# Side-chain changes in a minibinder against an actinomycete cyclase

Target sequence, a cyclase from Actinomycetes: MKLAGFASLLLVPMLMFSATTASAAPQTITYKLRASAAGQSSDFTLDQGVDAAAPATVAPNGTLKVTIDPAPNKIPSEAGGRQVREIKGLALRLPVPGNSKFQSASLSGGSGLGGTPTIALQGNDVVLSVPGPIKGGADFELPTVTINLQAGGTGTITTKLGGTSYDAPGLTFTAVVTVIGFPVNAAAKGYPDPSPVLTTTTIG

Starting minibinder, 75 residues: DISSIIFEIDGGTYDVDLDDGWTQEEFEEFVFLVNALKENEAAGDDSKETRMFIEALKEEILELMEENRKAKAAQ

Modelled complex:
Amino acid sequence: MKLAGFASLLLVPMLMFSATTASAAPQTITYKLRASAAGQSSDFTLDQGVDAAAPATVAPNGTLKVTIDPAPNKIPSEAGGRQVREIKGLALRLPVPGNSKFQSASLSGGSGLGGTPTIALQGNDVVLSVPGPIKGGADFELPTVTINLQAGGTGTITTKLGGTSYDAPGLTFTAVVTVIGFPVNAAAKGYPDPSPVLTTTTIG
Amino acid sequence: DISSIIFEIDGGTYDVDLDDGWTQEEFEEFVFLVNALKENEAAGDDSKETRMFIEALKEEILELMEENRKAKAAQ
Repeated sequence: MKLAGFASLLLVPMLMFSATTASAAPQTITYKLRASAAGQSSDFTLDQGVDAAAPATVAPNGTLKVTIDPAPNKIPSEAGGRQVREIKGLALRLPVPGNSKFQSASLSGGSGLGGTPTIALQGNDVVLSVPGPIKGGADFELPTVTINLQAGGTGTITTKLGGTSYDAPGLTFTAVVTVIGFPVNAAAKGYPDPSPVLTTTTIG
Repeated sequence: DISSIIFEIDGGTYDVDLDDGWTQEEFEEFVFLVNALKENEAAGDDSKETRMFIEALKEEILELMEENRKAKAAQ
């Protein structure tokens, strides 16, 4: 006795994953930065191109992959009227989106970083760490960040770059600047302004 | 108005007067440099370049102090 009559493959709708990764066109993000040493500070900006991608939808409790691909960039050779010799100890914060749980993150690519980048969850932020040094005026490219998330039951998952102020920054590094011919370490802290949504994924 | 600044180097305390031929801007920049390097040292910056510059800065300050003493004694 065989169930050969139940092979009704025509009832299966093809749930195509349209490979519709909702990649926004590359955006330029402007970080407002403040570098400080010994009670003095100087404000400047750093632009960063970003091409971020995530699926347009995810099933409730399903998994999704968000990629954030920074464009090639250049360290300014001067900031606040002082020569920038190098930067080091760069940290870029990527908050874990609401309506999701962090599962893992990984790095790929990157160039001109002066040391091996790492990625780890710190509190509610995925943090890209780049030891440097990266010389002032040098070209570099931050690695592509891939974040694996588990969606919640309902709602939307939006990704943004971290940081809301100089005191709650999303980008930090040490800038080594020249003062009367001597190198001085200044702490740089910054945030994106404006801070656009990079990707949106609908649950359900 | 700042007419002098006090430095601490290797346990010694030094006082530098603006009367030593410094412009106000030069003196303020030098004060900033000294304070920034002390802050960097306190934060545990161990770079060879930073240590070399700190030692050179200590020697420069000591030379300025000796030149100031000689200039005052010659008045």

The site on the target was largely hydrophobic. It comprised strand residues A37, Q40, V179, F182 and V184 and loop residues A38, G39, R82 and I180, which the binder faced with two helices. All structures were computer models, and their effects on binding were predicted rather than measured. Every change below was made in the binder.

## Trial 1: N40M and F53T

In the starting design, N40 on helix 1 hydrogen-bonded to the backbone of target N185, and F53 on helix 2 lay against target F182 and P183. Replacing both was predicted to impair binding severely. The variant could not be placed reliably on the target, and the starting design was kept. Loss of the hydrogen bond, the aromatic ring or both may have been responsible.

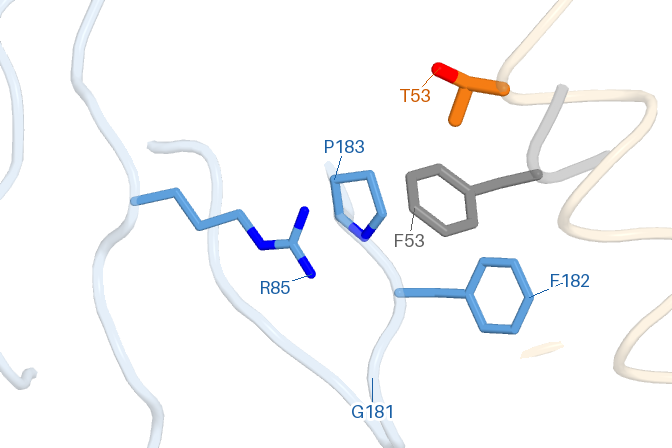
F53T near target R85, G181, F182 and P183, with the old side chain in gray, the new one in orange and target residues in blue. The close-ups each come from a single predicted structure, whose polar contacts are dashed; the discussion ignores those that don't recur across predictions.

## Trial 2: F32D and D45S

F32 on helix 1 contacted target A37, A38, Q40, R82 and V179, while the binder's loop residue D45 only grazed target N185. This variant was predicted to bind far more weakly and was dropped. Its position on the target was uncertain. Putting a charge in place of a well-packed ring was the likelier cause, although the two changes were not separated.

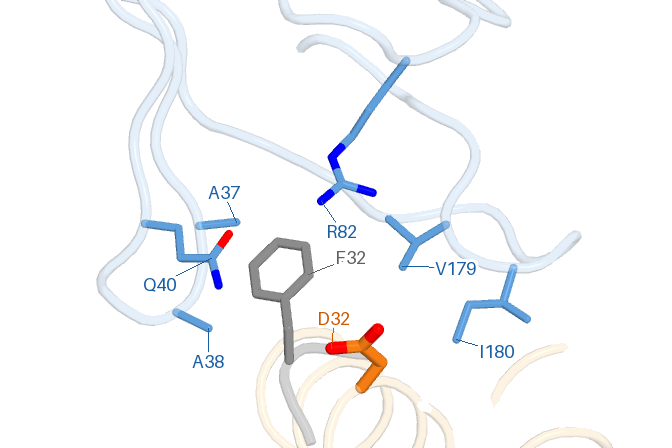
F32D laid onto the earlier pose, with target A37, A38, Q40, R82 and V179.

## Trial 3: L33Y

L33 on helix 1 rested against target V179, I180 and F182. Tyrosine here was predicted to improve binding greatly, and the variant became the best design so far.

Y33 touched V179 and I180, and the binder shifted on the target. Binder N35 now met target A38 and hydrogen-bonded to its backbone, and binder M52 reached target F182. Binder E29 lost its salt bridge with target R82 and its contacts with V179 and I180. The larger ring probably favored a new seating whose gains outweighed those losses.

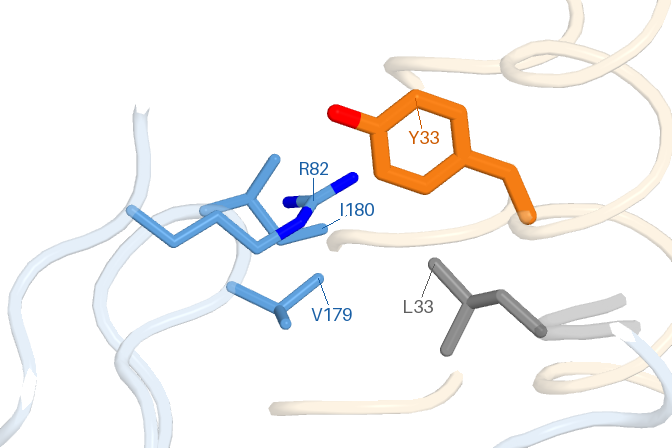
L33Y with target R82, V179 and I180, the old binder laid onto the new pose.

## Trial 4: E39K

E39 on helix 1 lay against target A38. Reversing its charge was predicted to impair binding, so glutamate stayed. K39 made no lasting contact with the target, and the loss of packing on A38 may have contributed.

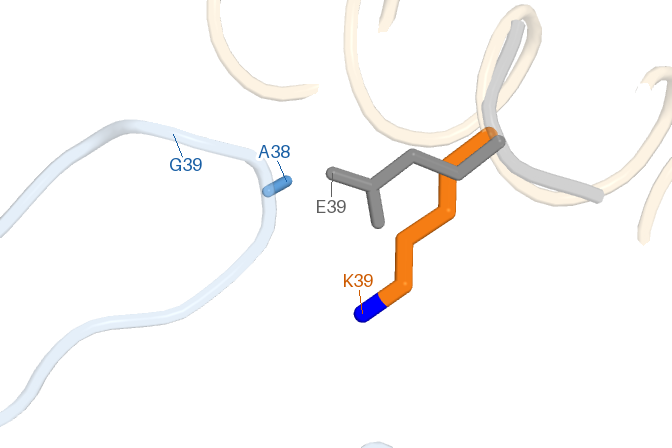
E39K beside target A38 and G39.

## Trial 5: F32Y

This change added a hydroxyl to F32, which still sat among target A37, A38, Q40, R82 and V179. The variant was predicted to bind much more weakly than the best design so far and was set aside. Y32 kept A37, A38 and V179 but lost Q40 and R82, suggesting that this niche accommodated a plain ring better than one with a polar tip.

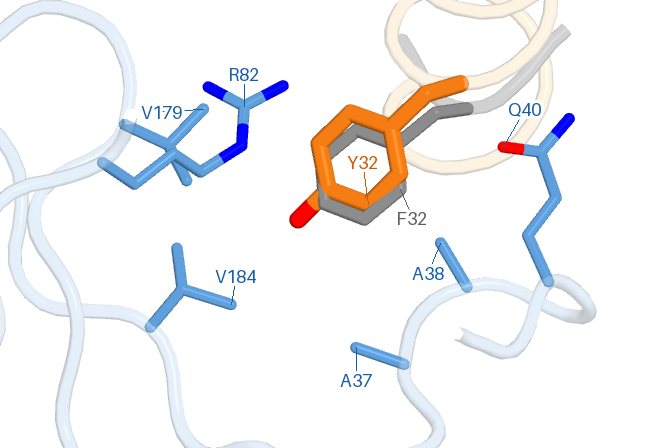
F32Y among target A37, A38, Q40, R82, V179 and V184.

## Trial 6: A56F

A56 on helix 2 touched target F182. Phenylalanine in its place was predicted to impair binding sharply and was not kept. No dependable bound arrangement emerged. The ring may have been too bulky for the space between the helix and the target.

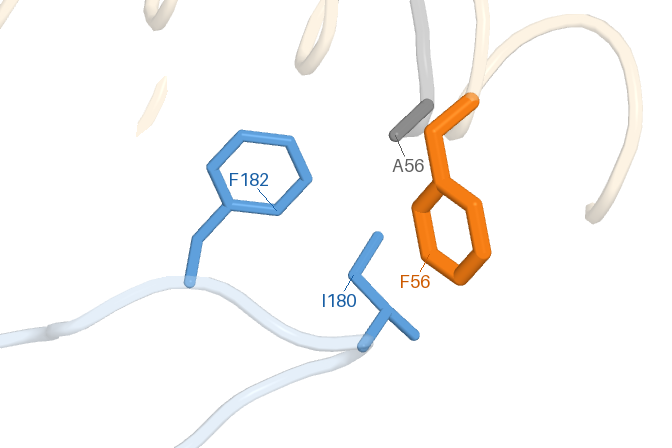
A56F laid onto the earlier pose, with target I180 and F182.

## Trial 7: E28N and Y33L

On helix 1, E28 brushed target Q40, and Y33 contacted target V179 and I180. With both replaced, the binder was predicted to bind far more weakly, and neither change was retained.

L33 regained target F182 and the binder shifted, restoring several starting contacts, including the salt bridge from E29 to target R82. Binder N35 lost target A38, and binder M52 lost F182. This reversal of much of trial 3 pointed to Y33L, although E28N could have contributed.

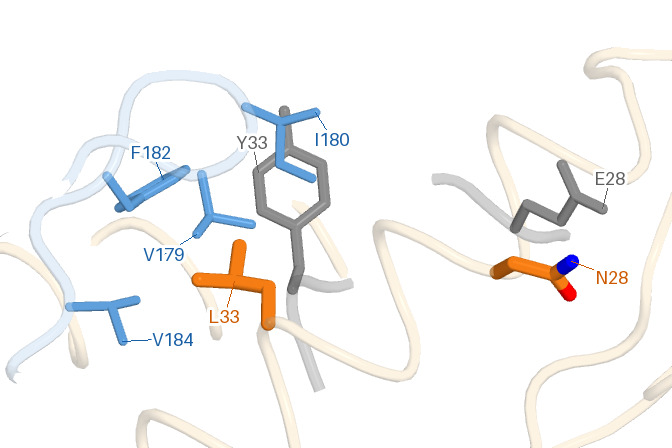
The Y33L and E28N variant with target V179, I180, F182 and V184, the old binder laid onto the new pose.

## Trial 8: Q24N and A56K

Q24 on helix 1 had no regular contact with the target, whereas A56 met target F182. The pair of changes was predicted to impair binding heavily and was discarded. Modelling gave no reliable complex. A long, charged lysine facing a hydrophobic surface was the more plausible cause, though it was not tested alone.

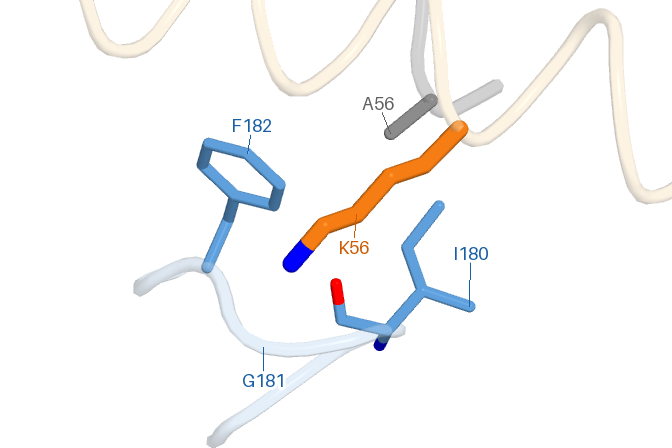
A56K laid onto the earlier pose, with target I180, G181 and F182.

## Trial 9: M52L

M52 on helix 2 leaned on target F182. Leucine was predicted to leave binding about the same, and methionine was retained. L52 also touched F182, so the two hydrophobic side chains appeared to serve similarly.

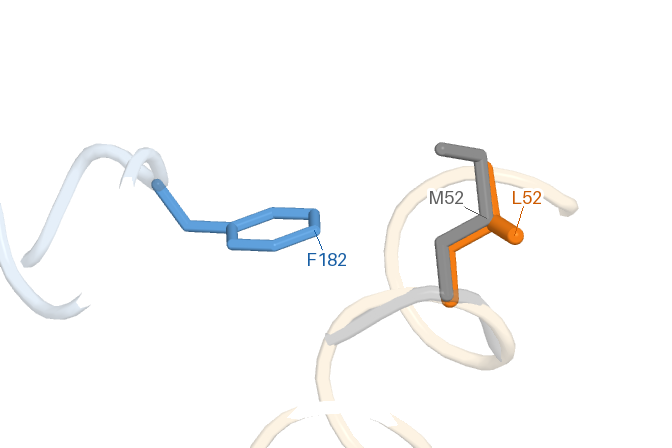
M52L beside target F182.

## Trial 10: Y33F and F53V

Y33 touched target V179 and I180, and F53 now lay against target I180, F182 and V184. The double variant was predicted to bind much more weakly, leaving the best design so far unchanged. It had no well-defined placement. Valine may have been too short to cover the surface under F53, but this trial could not separate that from removal of the Y33 hydroxyl.

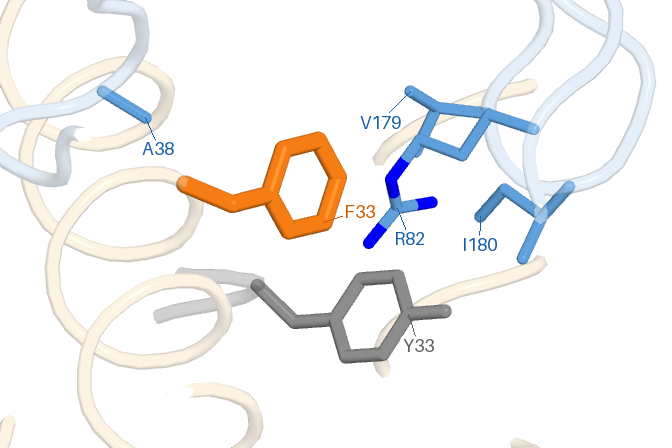
Y33F laid onto the earlier pose, with target A38, R82, V179 and I180.

## Trial 11: A71R

A71, near the end of helix 2, made no consistent contact with the target. Predicted binding was essentially unchanged with arginine, which was not adopted. R71 did not engage the target either, which probably explained the indifference.

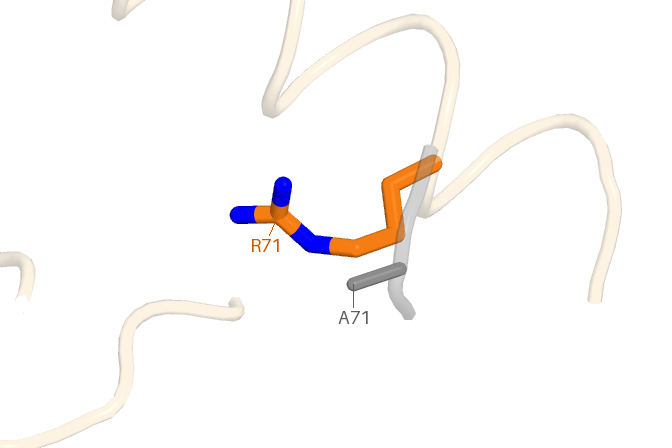
A71R, with no target residue close enough to be drawn.

## Trial 12: I6T and Y33L

I6 on the binder's first strand had no stable target contact, while Y33 rested on target V179 and I180. Together the changes were predicted to impair binding greatly, and both were dropped.

T6 stayed out of contact. As in trial 7, L33 reached F182 and the binder moved, recovering the E29 salt bridge but losing the contacts of N35 with target A38 and M52 with target F182. The same pattern with a different accompanying change strengthened the case that losing the ring at position 33 was the cause.

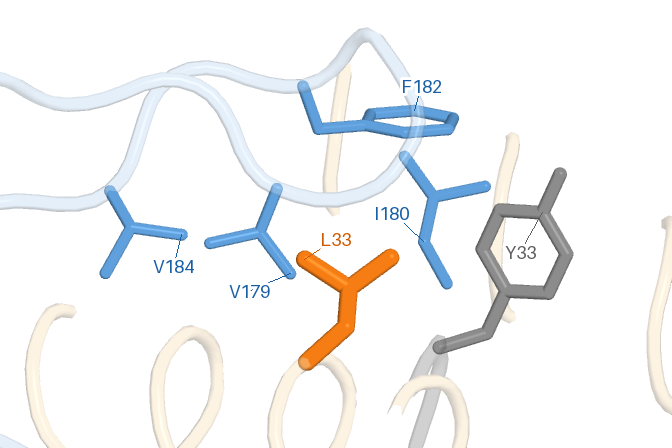
Y33L with target V179, I180, F182 and V184, the old binder laid onto the new pose.

## Trial 13: A56V

The methyl group of A56, next to target F182, was enlarged to a branched side chain. The variant was predicted to bind more weakly, and alanine stayed. V56 touched target I180 as well as F182, so added contact brought no benefit. Together with the phenylalanine and lysine variants, this suggested limited room at position 56. Valine is also generally less suited to helices than alanine.

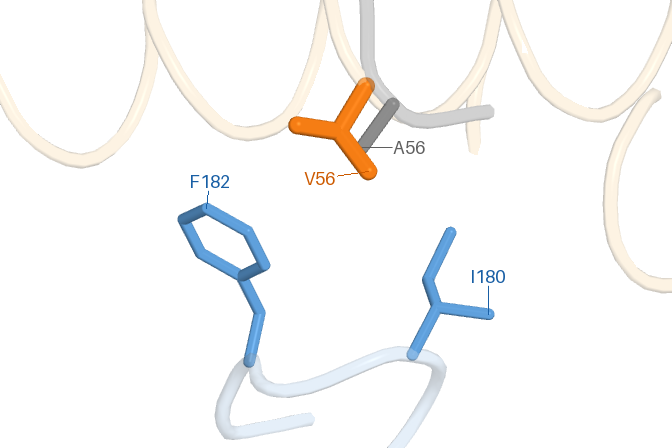
A56V beside target I180 and F182.

## Trial 14: E39M and E60I

E39 contacted target A38, and E60 on helix 2 contacted target I180. Exchanging both glutamates for hydrophobic residues was predicted to impair binding, and the variant was not carried forward. M39 still met A38, but I60 scarcely reached I180. Isoleucine may have lacked the necessary length, although the lost charge at position 39 could also have mattered.

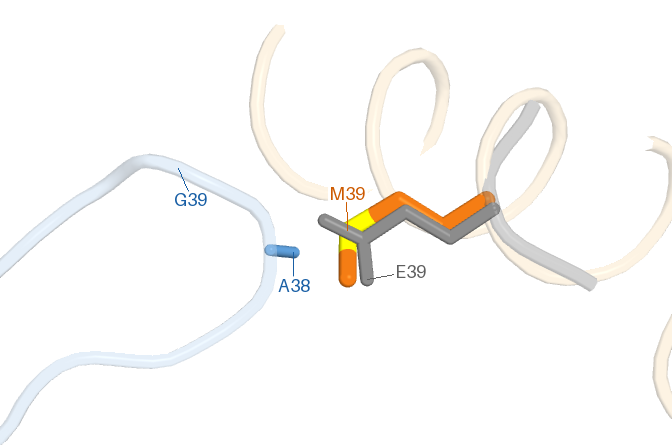
E39M beside target A38 and G39.

## Trial 15: A36L and E60K

A36 on helix 1 only skimmed target A38, and E60 lay against target I180. This variant was predicted to bind more tightly and became the best design so far, carrying both changes along with Y33.

L36 packed against target A38 and V184, while K60 kept the contact with I180. Leucine plausibly filled hydrophobic space that alanine had left open, and lysine's long aliphatic stem could suit I180. Neither change was tested alone, so the gain belonged to the pair.

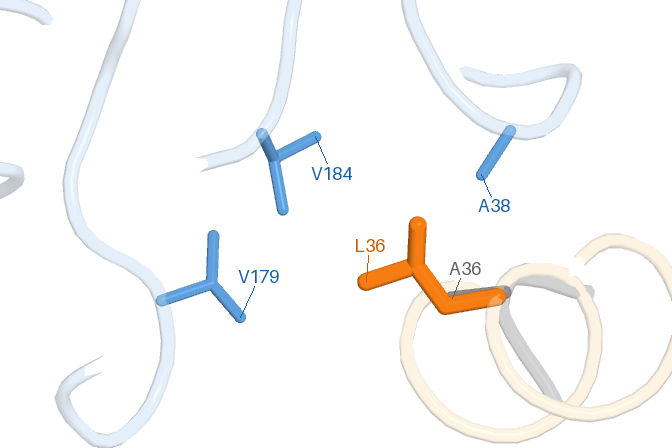
A36L with target A38, V179 and V184.

## Trial 16: E39H

In the updated design, E39 still rested on target A38. Histidine was predicted to impair binding and was not kept.

H39 had no persistent target contact. Binder F32 lost its packing on A38, and binder N35 its hydrogen bond to the A38 backbone. Hydrogen bonds formed from N35 and the F32 backbone to target Q40, and binder L36 reached target V179, but these apparently did not make up for the looser hold on A38.

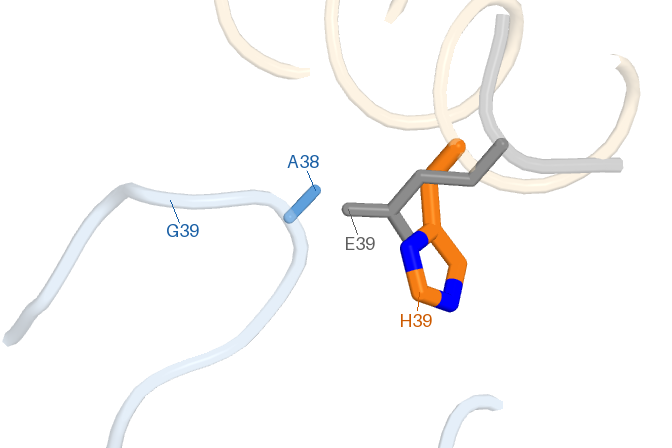
E39H beside target A38 and G39.

## Trial 17: Y33F and M52Q

Y33 lay on target V179 and I180, and M52 on target F182. The variant was predicted to bind about as tightly as the best design so far, which was retained.

F33 and Q52 preserved those contacts. Unless the changes offset each other, the ring at position 33 mattered more than its hydroxyl, and position 52 tolerated a polar side chain. This also made F53V the likelier cause of the loss in trial 10, although that trial preceded A36L and E60K.

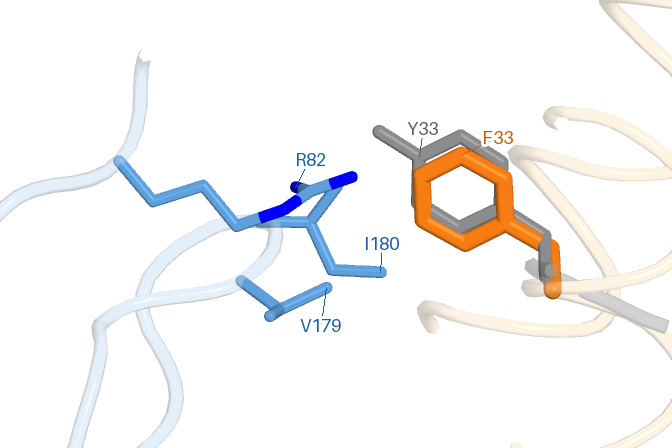
Y33F with target R82, V179 and I180.

## The final design

The best design overall came from trial 15 and carried L33Y, A36L and E60K. Its interface was modelled with confidence, and it was predicted to bind far more tightly than the starting design.

Final sequence: DISSIIFEIDGGTYDVDLDDGWTQEEFEEFVFYVNLLKENEAAGDDSKETRMFIEALKEKILELMEENRKAKAAQ

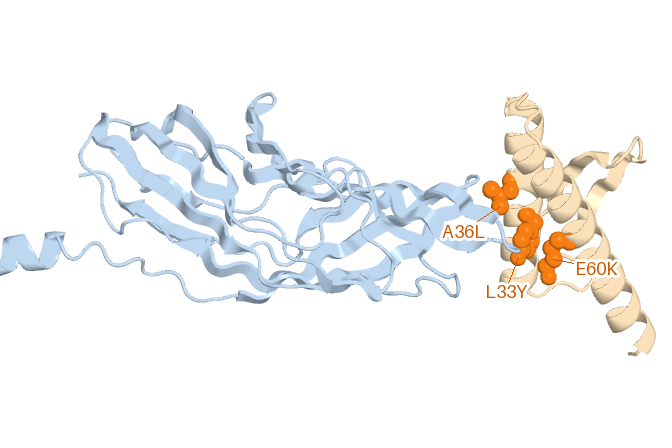
The final complex, with the target in pale blue, the binder in pale orange and the side chains that differ from the start as orange spheres.

## What the target favors in a binder

On helix 1, the predictions favored phenylalanine at position 32, set among target A37, A38, Q40, R82 and V179, and an aromatic ring at 33 against V179 and I180. Binder N35 supplied a hydrogen bond to the backbone of target A38. Glutamate was preferred at 39, although its contacts did not fully explain why. Leucine at 36, reaching target A38 and V184, was favored in combination with lysine at 60.

Helix 2 covered target I180, F182 and V184, where the predictions favored a large aromatic residue at 53 and a small alanine at 56. Binder L57 and K60 both lay against I180, though L57 was never varied. Position 52 was more permissive, and arginine at 71 made little difference.

The predictions argued against a polar or charged group at 32, leucine at 33, replacing E39 and enlarging A56. Shrinking F53 also looked unfavorable, though it was tried only alongside other changes. Overall, they favored closely fitted hydrophobic packing and a hold on the A38 backbone, even at the cost of a salt bridge to target R82.